User: The target is the protein with UniProt accession O27280.
Target sequence: MDSMNVPEVLEIKRIVEESESVKTFIFSWDFRREVRPGQFVMVWDFRDEKPMSVSLIDPVRSEIGISIRRVGEFTDRVHGLSEGDLLGIRGPYGRGFELMGRDILLVGGGIGMAPLAALADEATARGMRVDALVAARTADELLFLDRLEAAGVNISTCTDDGSCGFKGFAHERLLTLEENHDMAAVCGPEPMMFQVMRILDERDVPAQLSLERYMKCAVGICGQCCLDDTGFRVCAEGPVFWSQELSRVREFGRYRRDPAGRRVPW
Starting antibody Fv: VH: QVQLVQSGAEVKKPGSSVKVSCKASGGTFDGYGISWVRQAPGQGLEWMGRIIPRTGHAQYAQKFQGRVTITADKSTSTAYMELSSLRSEDTAVYYCARDDQYQGNFDPWGQGTAVTVSS VL: DIQMTQSPSSLSASVGDRVTITCRASQSIQSYLSWYQQKPGKAPKLLIYWASSLQSGVPSRFSGSGSGTDFTLTITSLQPEDFATYYCQQSEYDPRTFGQGTKVEIK

Backbone model:
């Protein structure tokens, strides 16, 4: 493994508390290492290393932001860090989103809004019209609404419990929206993405979806991130896939695999 | 647009406490922080602390640690700043301001609450 | 704590003049610097953030520059409504700190 895939130790410059369970960690970044919306990085806390989405890409300020949901021991330790503390970052890795046309729909669930927030910044900077459907279980878990509004994004919200916006799931809200878009970008819980993809396919809207799988090497060597049926490696051929690529994957939206390789329902 | 509306002016005796409210109108707090900044007569601006309403996490300037308590009630979109053990030098206008966590700037500001501490 | 020092503390100028106010941080704050305008009896108003980014609705005669420790607010072609006190504010470190202010008065 060459030295370019060794984590660079970076100082946490700023921490943004997005919700009770989500923080964005901001680092100085040399943009000769280009970063595209939809790519990911491996975050190293000097014990473990996990893939995380880039949510802020700011070449003008020479900064990136990485949004991390607290879900276990690794993310608990990272959430316990302060500004000035150190993390290892390697990457970016994977295929990012491709923008096309003039009108884009973003559909994000939970932490899946992180890469879409970065994409929204790029799309609005290009002068595209951006609509975002932001989904969560509760109002307190809706992410990036302030950033999206400030960027001029047209926001629709939905929550499972109805505490903000439409009461229900993202795909149910999407059915009530009548909007022609040149493309869509989707990221969130895989069952949500599957249902949203089906609606977008029926509407003939080109869609790109960002998947999450277990990762070890992040450069396509170990095979831990492979999709059933196709052998696509999420870290190399993804994490962003076109809906046509995923339509041939029976696994998508139906089950996942644990680190031991067992099929586990969503 | 979001406006921050503060409670009215107060006159207090030394040793007492004051609690100032700051209500978001035309929106909610969302993911912003709410900072408290005071300005003594003829003086500059002094940051006292902030709260992130979504998480309940508050931070205080060391000068006020132990005397200030900042809280928020998400259901009413209202933040509160309580300053105890008041002294005459606490006479000031107290502002709340929406705090951008990414940049750390303040926009908008509340209209201010004059607090006079006199015997 | 980061000490923010503004210069001058006051100045007199005429409508149409070019005005320059400086702000120095006691250590690098990169570009985490904002400028505010305050009129008597009123709350401060954000003009510039990130050292040089103009806040929405602020006239283009206001501009900011600098990074690290030295920053400048410039007002070209001063207008009657620009007579006020101006503050810089750093946000790289907590506690957030402000400069002492610069009063711009009509000559």
């Amino acid at each position: 493994m060459d030295s370019m895939n060794v984590p660079e130790v970076l100082e946490i410059k700023r921490i943004v508390e997005e919700s009770e369970s989500v923080k964005t960690f901001i680092f100085s970044w040399d943009f000769r290492r280009e970063v595209r919306p939809g790519q990911f990085v491996m975050v190293w806390d000097f014990r473990d290393e996990k893939p995380m989405s880039v949510s802020l890409i700011d070449p003008v300020r020479s900064e990136i932001g990485i949004s991390i949901r607290r879900v276990g021991e690794f993310t608990d330790r990272v959430h316990g860090l302060s500004e000035g503390d150190l993390l290892g970052i390697r990457g970016p890795y994977g295929r990012g989103f491709e923008l096309m046309g003039r009108d884009i729909l973003l559909v994000g669930g939970g932490i899946g809004m992180a890469p879409l927030a970065a994409l929204a910044d790029e799309a609005t900077a290009r002068g595209m019209r951006v609509d975002a459907l932001v989904a969560a279980r509760t109002a307190d878990e809706l992410l990036f609404l302030d950033r999206l509004e400030a960027a001029g994004v047209n926001i629709s919200t939905c929550t499972d419990d109805g505490s903000c916006g439409f009461k229900g799931f993202a795909h149910e809200r999407l059915l009530t929206l009548e909007e022609n878009h040149d493309m869509a970008a989707v990221c969130g819980p895989e069952p949500m993405m599957f249902q949203v993809m089906r609606i977008l396919d029926e509407r003939d809207v080109p869609a790109q979806l960002s998947l999450e799988r277990y990762m070890k090497c992040a450069v396509g060597i170990c095979g831990q991130c492979c999709l059933d049926d196709t052998g696509f490696r999420v870290c190399a051929e993804g994490p962003v896939f076109w809906s046509q690529e995923l339509s041939r994957v029976r696994e998508f939206g139906r089950y996942r695999r644990d680190p031991a390789g067992r099929r586990v329902p969503w | 647009q979001v406006q921050l509306v503060q409670s009215g002016a107060e006159v207090k005796k030394p040793g007492s406490s004051v609690k100032v409210s700051c209500k978001a109108s035309g929106g909610t707090f969302d993911g912003y922080g709410i900072s408290w900044v005071r300005q003594a007569p003829g003086q500059g601006l002094e940051w006292m602390g902030r709260i992130i309403p979504r998480t309940g996490h508050a931070q205080y300037a060391q000068k006020f640690q132990g005397r200030v308590t900042i809280t928020a009630d998400k259901s009413t979109s209202t933040a509160y700043m309580e300053l105890s053990s008041l002294r005459s030098e606490d006479t000031a206008v107290y502002y709340c301001a929406r705090d951008d966590q990414y940049q750390g700037n303040f926009d908008p500001w509340g209209q201010g609450t004059a607090v006079t501490v006199s015997s | 704590d980061i000490q923010m020092t503004q210069s001058p503390s006051s100045l007199s100028a005429s409508v149409g003049d070019r005005v320059t106010i400086t702000c120095r941080a006691s250590q690098s704050i990169q570009s985490y610097l904002s400028w505010y305008q305050q009129k008597p009896g009123k709350a401060p108003k954000l003009l510039i953030y990130w050292a040089s980014s103009l806040q929405s609705g602020v006239p283009s005669r206001f501009s900011g520059s600098g990074s690290g420790t030295d920053f400048t607010l410039t007002i070209t072609s001063l207008q009657p409504e620009d007579f006020a006190t101006y503050y810089c504010q750093q946000s790289e470190y907590d506690p957030r700190t402000f400069g002492q202010g610069t009063k711009v008065e009509i000559k």

Expert: All structures and outcomes here are computed rather than measured, and real binding may differ.

User: The first round is H:G31H (H: and L: mark the binder's heavy and light chains, target residues have no prefix, and each chain is numbered sequentially). The glycine's backbone hydrogen-bonds to Asp146. Could this change cost the binder some grip?

Expert: Yes, the predicted grip loosens slightly, so the start remains the parent, the design to beat. The histidine bonds to Asp146 and rests against it and Leu145, but H:Arg54 loses hold of Asp140. Fitting the ring may disturb neighbouring contacts.

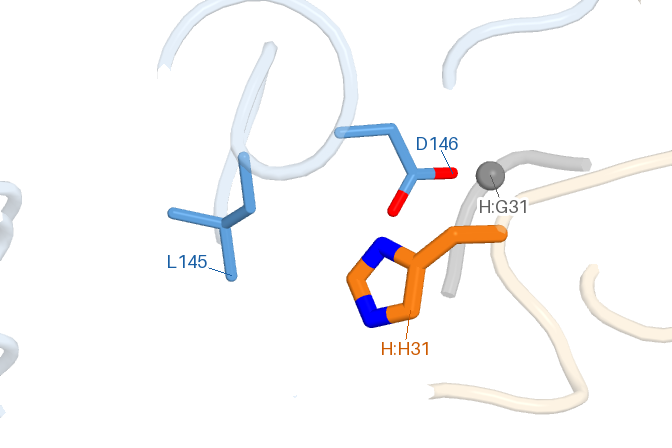
H:G31H beside Leu145 and Asp146, with the old residue gray, the new one orange and the target's residues blue. Throughout, dashed lines are the polar contacts of just the one model drawn; a bond that most other predictions lack is treated as absent in the text.

User: Thinking about H:H57A. That histidine lies against Glu17 and hydrogen-bonds to it. Worth it?

Expert: Probably not; binding is predicted to fall sharply. No reliable binding arrangement emerges, so new contacts are unknown. Alanine cannot supply the side-chain bond to Glu17, which may be an anchor.

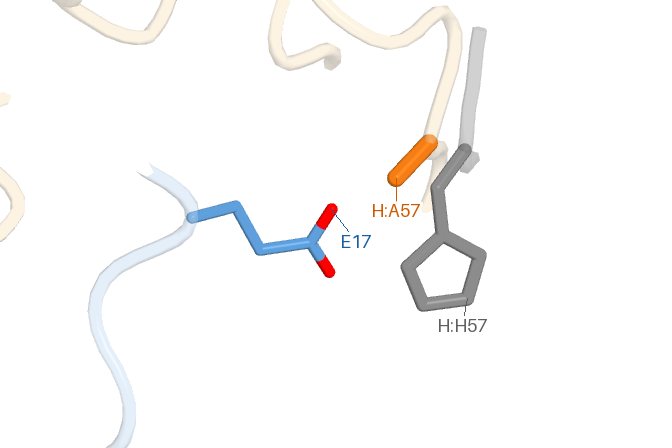
H:H57A and the target's Glu17.

User: Does H:H57Q, replacing the same Glu17 partner, make this a better binder?

Expert: No, a far worse one in the prediction, with no dependable placement. Glutamine can donate hydrogen bonds, so polarity alone seems insufficient.

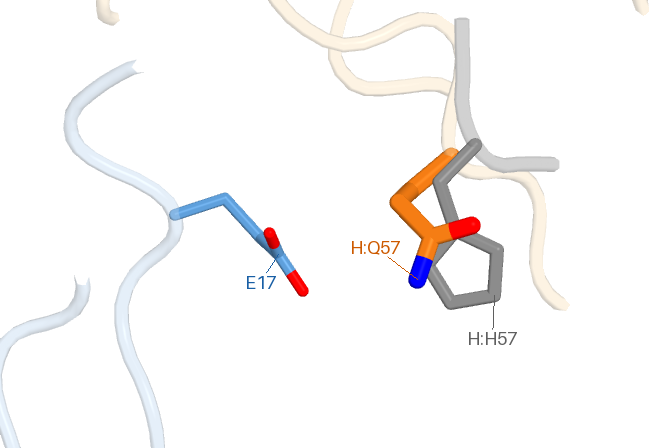
H:H57Q and the target's Glu17.

User: Real talk, is H:H57Y bad news for binding? It swaps the ring touching Glu17 for another.

Expert: Yes, predicted binding suffers badly, and the pose is again uncertain. With small, polar and aromatic replacements all falling short, histidine's particular size and bonding geometry probably matter. The parent keeps it.

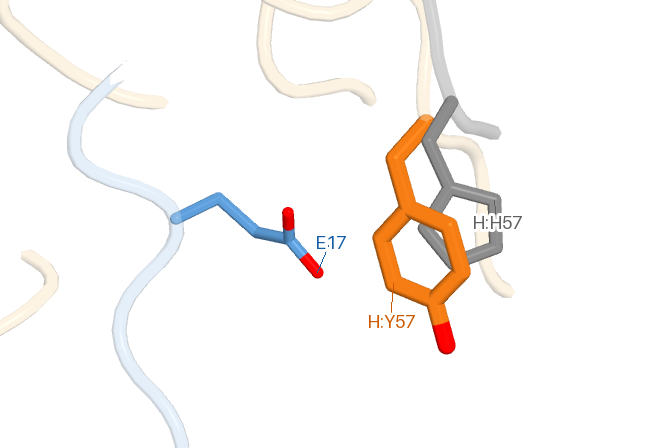
H:H57Y and the target's Glu17.

User: H:Gln101 sits against Val16 and Glu17, bonds to Glu17's backbone, and uses its own backbone to bond to Arg14. L:Glu92 only grazes Arg14. Explain what H:Q101M/L:E92D does to binding.

Expert: It is predicted to impair binding severely, leaving no trustworthy pose. Methionine lacks glutamine's hydrogen-bonding amide, a plausible cause, but this round cannot separate the two changes.

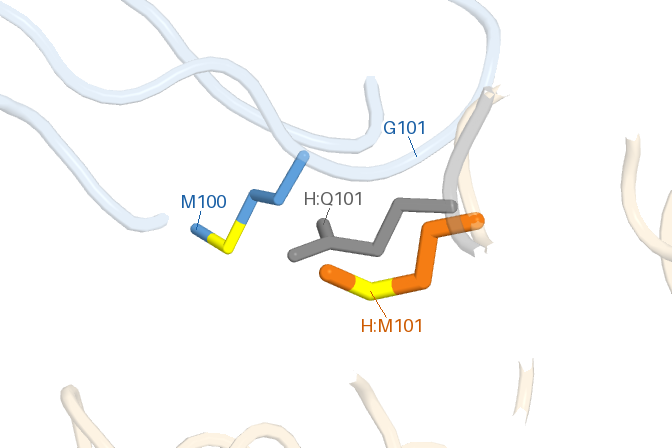
H:Q101M with the target's Met100 and Gly101, the parent overlaid on the variant's pose.

User: Back to H:Gly31 and its backbone bond to Asp146. Relative to the parent, is H:G31T tighter or looser?

Expert: Slightly tighter, as modelled, and it becomes the parent. Threonine hydrogen-bonds to Asp146, and H:Arg54 gains contact with Ser19. A compact hydroxyl side chain may suit this acidic spot with less disturbance than histidine.

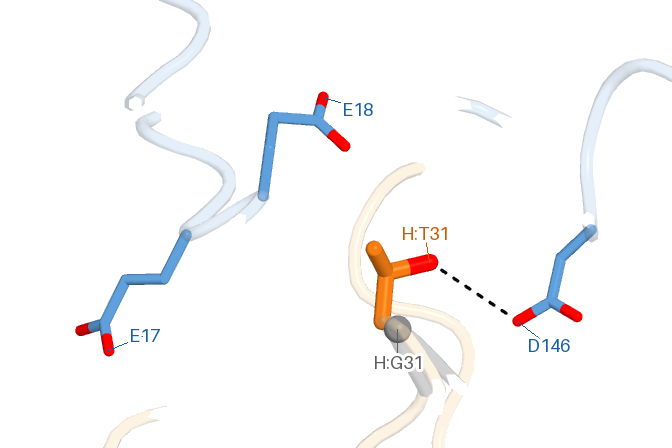
H:G31T with Glu17, Glu18 and Asp146.

User: H:Asp30 now has no persistent contact, while H:Thr31 bonds to Asp146. Could H:D30H/H:T31H cost some grip?

Expert: Yes, the computed grip loosens, and neither change is kept. H:His30 bonds to Asp146, and H:His31 lies along Glu18 and Leu143 to Leu145, bonding to the backbones of Leu142 and Phe144. However, H:Tyr102 loses its bond to Arg147, and L:Arg96 nears the similarly charged Arg14. As before, histidine's local gains may come at a price elsewhere, though either change could be responsible.

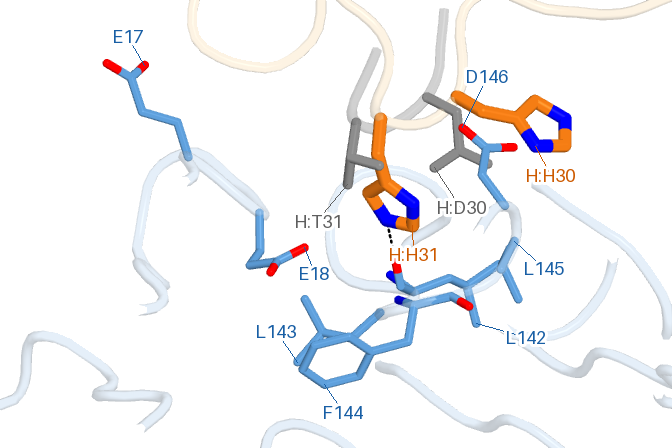
H:D30H/H:T31H with Glu17, Glu18 and the stretch from Leu142 to Asp146.

User: Thinking about H:H57D/H:Y102L. The histidine bonds to Glu17; the tyrosine nestles against Val16, Ile26, Leu56 and Arg147, bonding to Glu18 and Arg147. Worth it?

Expert: Probably not; a large fall in binding is predicted. The binder adopts a different pose, with H:Leu102 against Met197, Asp201 and Ser247, and H:Asp57 without a stable partner. Aspartate would likely repel Glu17, and leucine lacks tyrosine's hydroxyl, so both could undermine the original site.

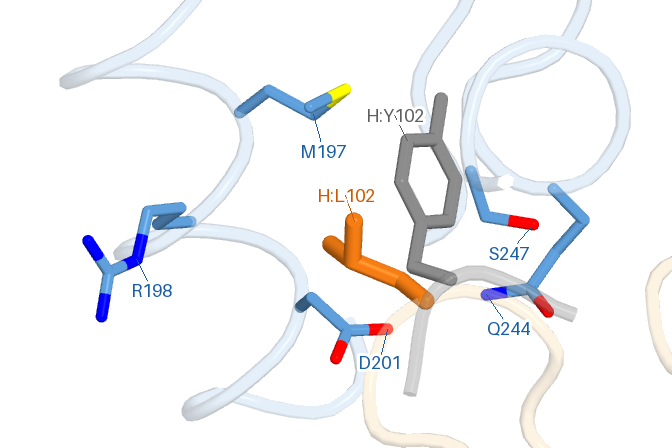
H:Y102L with Met197, Asp201 and Ser247, the parent overlaid on the variant's pose.

User: H:Thr55 bonds to Glu17 and touches Ser19, while H:Asp30 holds nothing consistently. Does H:D30S/H:T55N make a better binder?

Expert: No, it is predicted to be far worse. H:Asn55 still bonds to Glu17, H:Ser30 just brushes Asp140, and L:Glu92 gains a salt bridge to Arg14. The bonds from H:Thr31 to Asp146 and H:Tyr102 to Arg147 disappear, which may contribute, but the contacts hardly explain so large a drop.

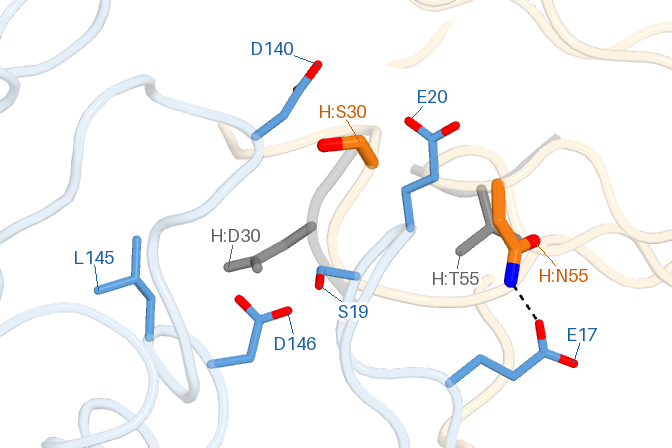
H:D30S/H:T55N with Glu17, Ser19, Asp140 and Asp146.

User: Real talk, is H:D30R/H:Q59K bad news? Neither old residue keeps a regular contact with the target.

Expert: No, good news: predicted binding rises greatly, and both changes enter the parent. H:Arg30 lies against Leu145 and Asp146 and forms salt bridges with Asp146 and Glu149, while H:Lys59 finds no lasting partner here. Turning a negative charge positive beside this acidic helix is the likeliest explanation, although neither change is tested alone.

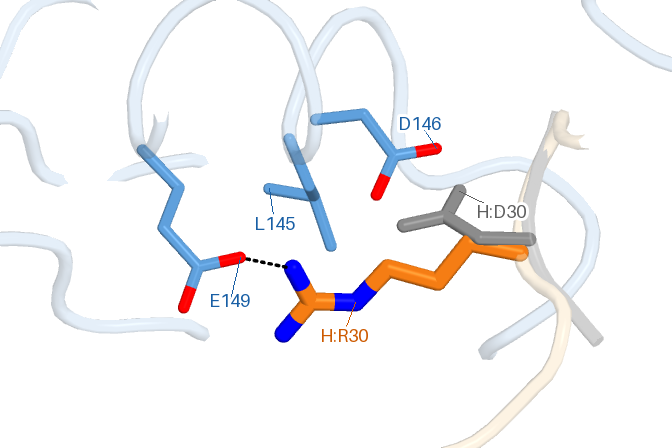
H:D30R with Leu145, Asp146 and Glu149.

User: Explain what H:T55H/L:Q30W does to binding. The threonine contacts Glu17 and Ser19, and the glutamine hydrogen-bonds to Lys13.

Expert: It impairs modelled binding, so the parent stands. H:His55 keeps the Glu17 bond and touches Ser19 and Glu20, while L:Trp30 leans on Lys13 without bonding. Despite additions such as a salt bridge from H:Arg50 to Glu17, H:Arg30 loses its Glu149 bridge and its packing against Asp146. The larger rings may shift the binder away from that helix.

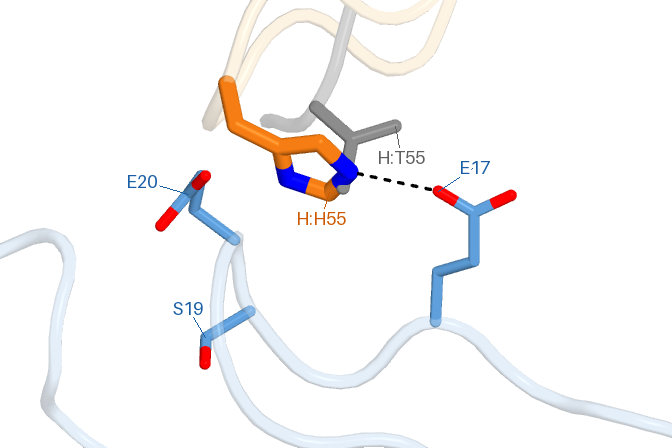
H:T55H with Glu17, Ser19 and Glu20.

User: L:Gln30 bonds to Lys13, and L:Ser31 has no settled contact. Is L:Q30N/L:S31N tighter or looser than the parent?

Expert: Slightly tighter by prediction, and the pair is carried forward. Both asparagines rest against Arg61 and hydrogen-bond to it, L:Asn30 to its backbone. L:Tyr32 trades contact with Lys13 for Arg61 and gains a bond to Arg14. Short amides gathered around the Arg61 loop seem to repay the lost Lys13 contacts.

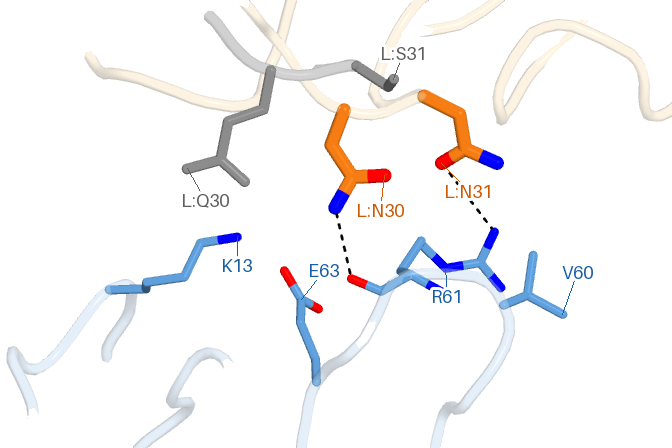
L:Q30N/L:S31N with Lys13, Val60, Arg61 and Glu63.

User: Could H:Q101K/L:N30Q cost some grip? The glutamine touches Val16 and Glu17 and bonds to Glu17's backbone; the asparagine holds Arg61.

Expert: Yes, the expected grip loosens greatly, with no credible pose to inspect. Earlier parents tolerate L:Gln30, so suspicion falls on H:Lys101, which lacks the amide and might repel Arg14. That change is not isolated, however.

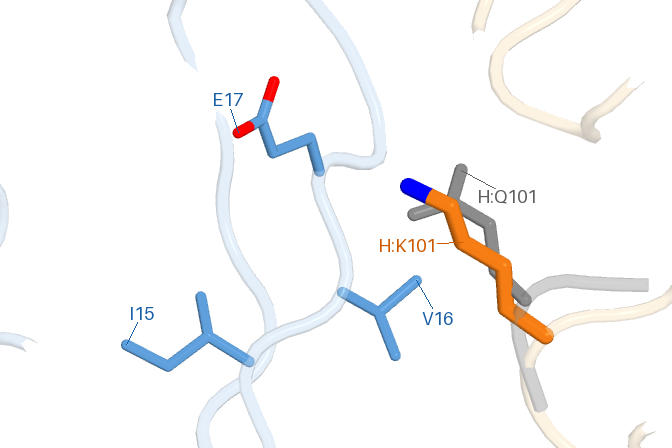
H:Q101K with Ile15, Val16 and Glu17.

User: Thinking about H:Y102R. The tyrosine now touches Val16, Glu18, Ile26 and Arg147, bonding to both charged residues. Worth it?

Expert: Not for binding; little difference is expected, and the parent stays. Arginine lies along Arg14, Ile26 and Leu56 and forms salt bridges with Asp58 and Glu63. It also approaches the positive Arg61, while the light-chain asparagines lose much of their hold there. The gains and losses appear to cancel.

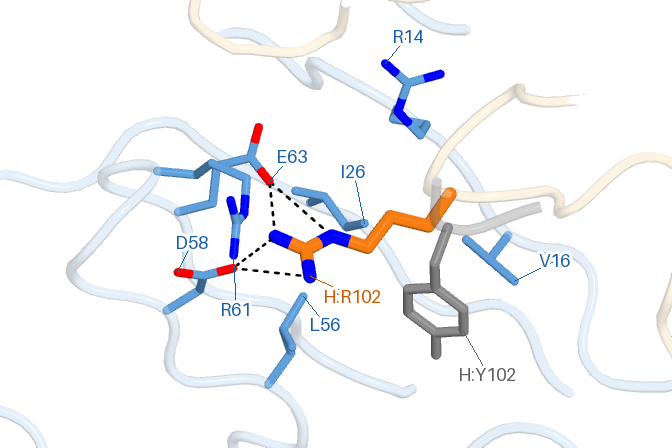
H:Y102R with Arg14, Ile26, Leu56, Asp58, Arg61 and Glu63.

User: Which design is best overall?

Expert: The variant carrying H:D30R/H:G31T/H:Q59K/L:Q30N/L:S31N. It is predicted to bind far better than the start, with a confidently modelled interface in which H:Lys59 forms a salt bridge with Glu83.
Its sequence: VH: QVQLVQSGAEVKKPGSSVKVSCKASGGTFRTYGISWVRQAPGQGLEWMGRIIPRTGHAKYAQKFQGRVTITADKSTSTAYMELSSLRSEDTAVYYCARDDQYQGNFDPWGQGTAVTVSS VL: DIQMTQSPSSLSASVGDRVTITCRASQSINNYLSWYQQKPGKAPKLLIYWASSLQSGVPSRFSGSGSGTDFTLTITSLQPEDFATYYCQQSEYDPRTFGQGTKVEIK

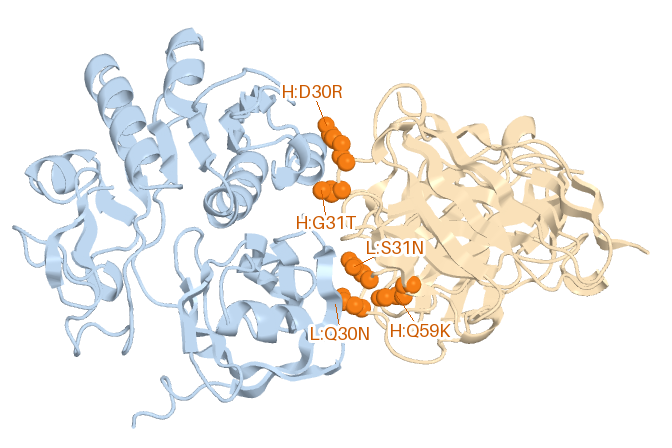
The whole final complex, with the target pale blue, the binder pale orange and side chains that differ from the start as orange spheres.

User: What does this target want from a binder?

Expert: The predictions favor closely fitted hydrogen-bond donors around Glu17: histidine at H:57 most clearly, with threonine at H:55 and glutamine at H:101 supported only by paired changes. At the helix bearing Asp146 and Glu149, they favor a long positive side chain at H:30 and a small polar one at H:31. H:Arg54 and H:Lys74 engage the Asp140 region, though neither is varied.

H:102 appears to need a large side chain that combines packing near Ile26 with a polar tip, as tyrosine and arginine both do. Around Arg61, short amides at L:30 and L:31 are modestly favored, alongside the rings of L:Tyr32 and L:Trp50.

The predictions argue against replacing H:His57, removing the amide at H:101, putting histidine at H:31, or adding bulk that wins local contacts at the expense of established ones.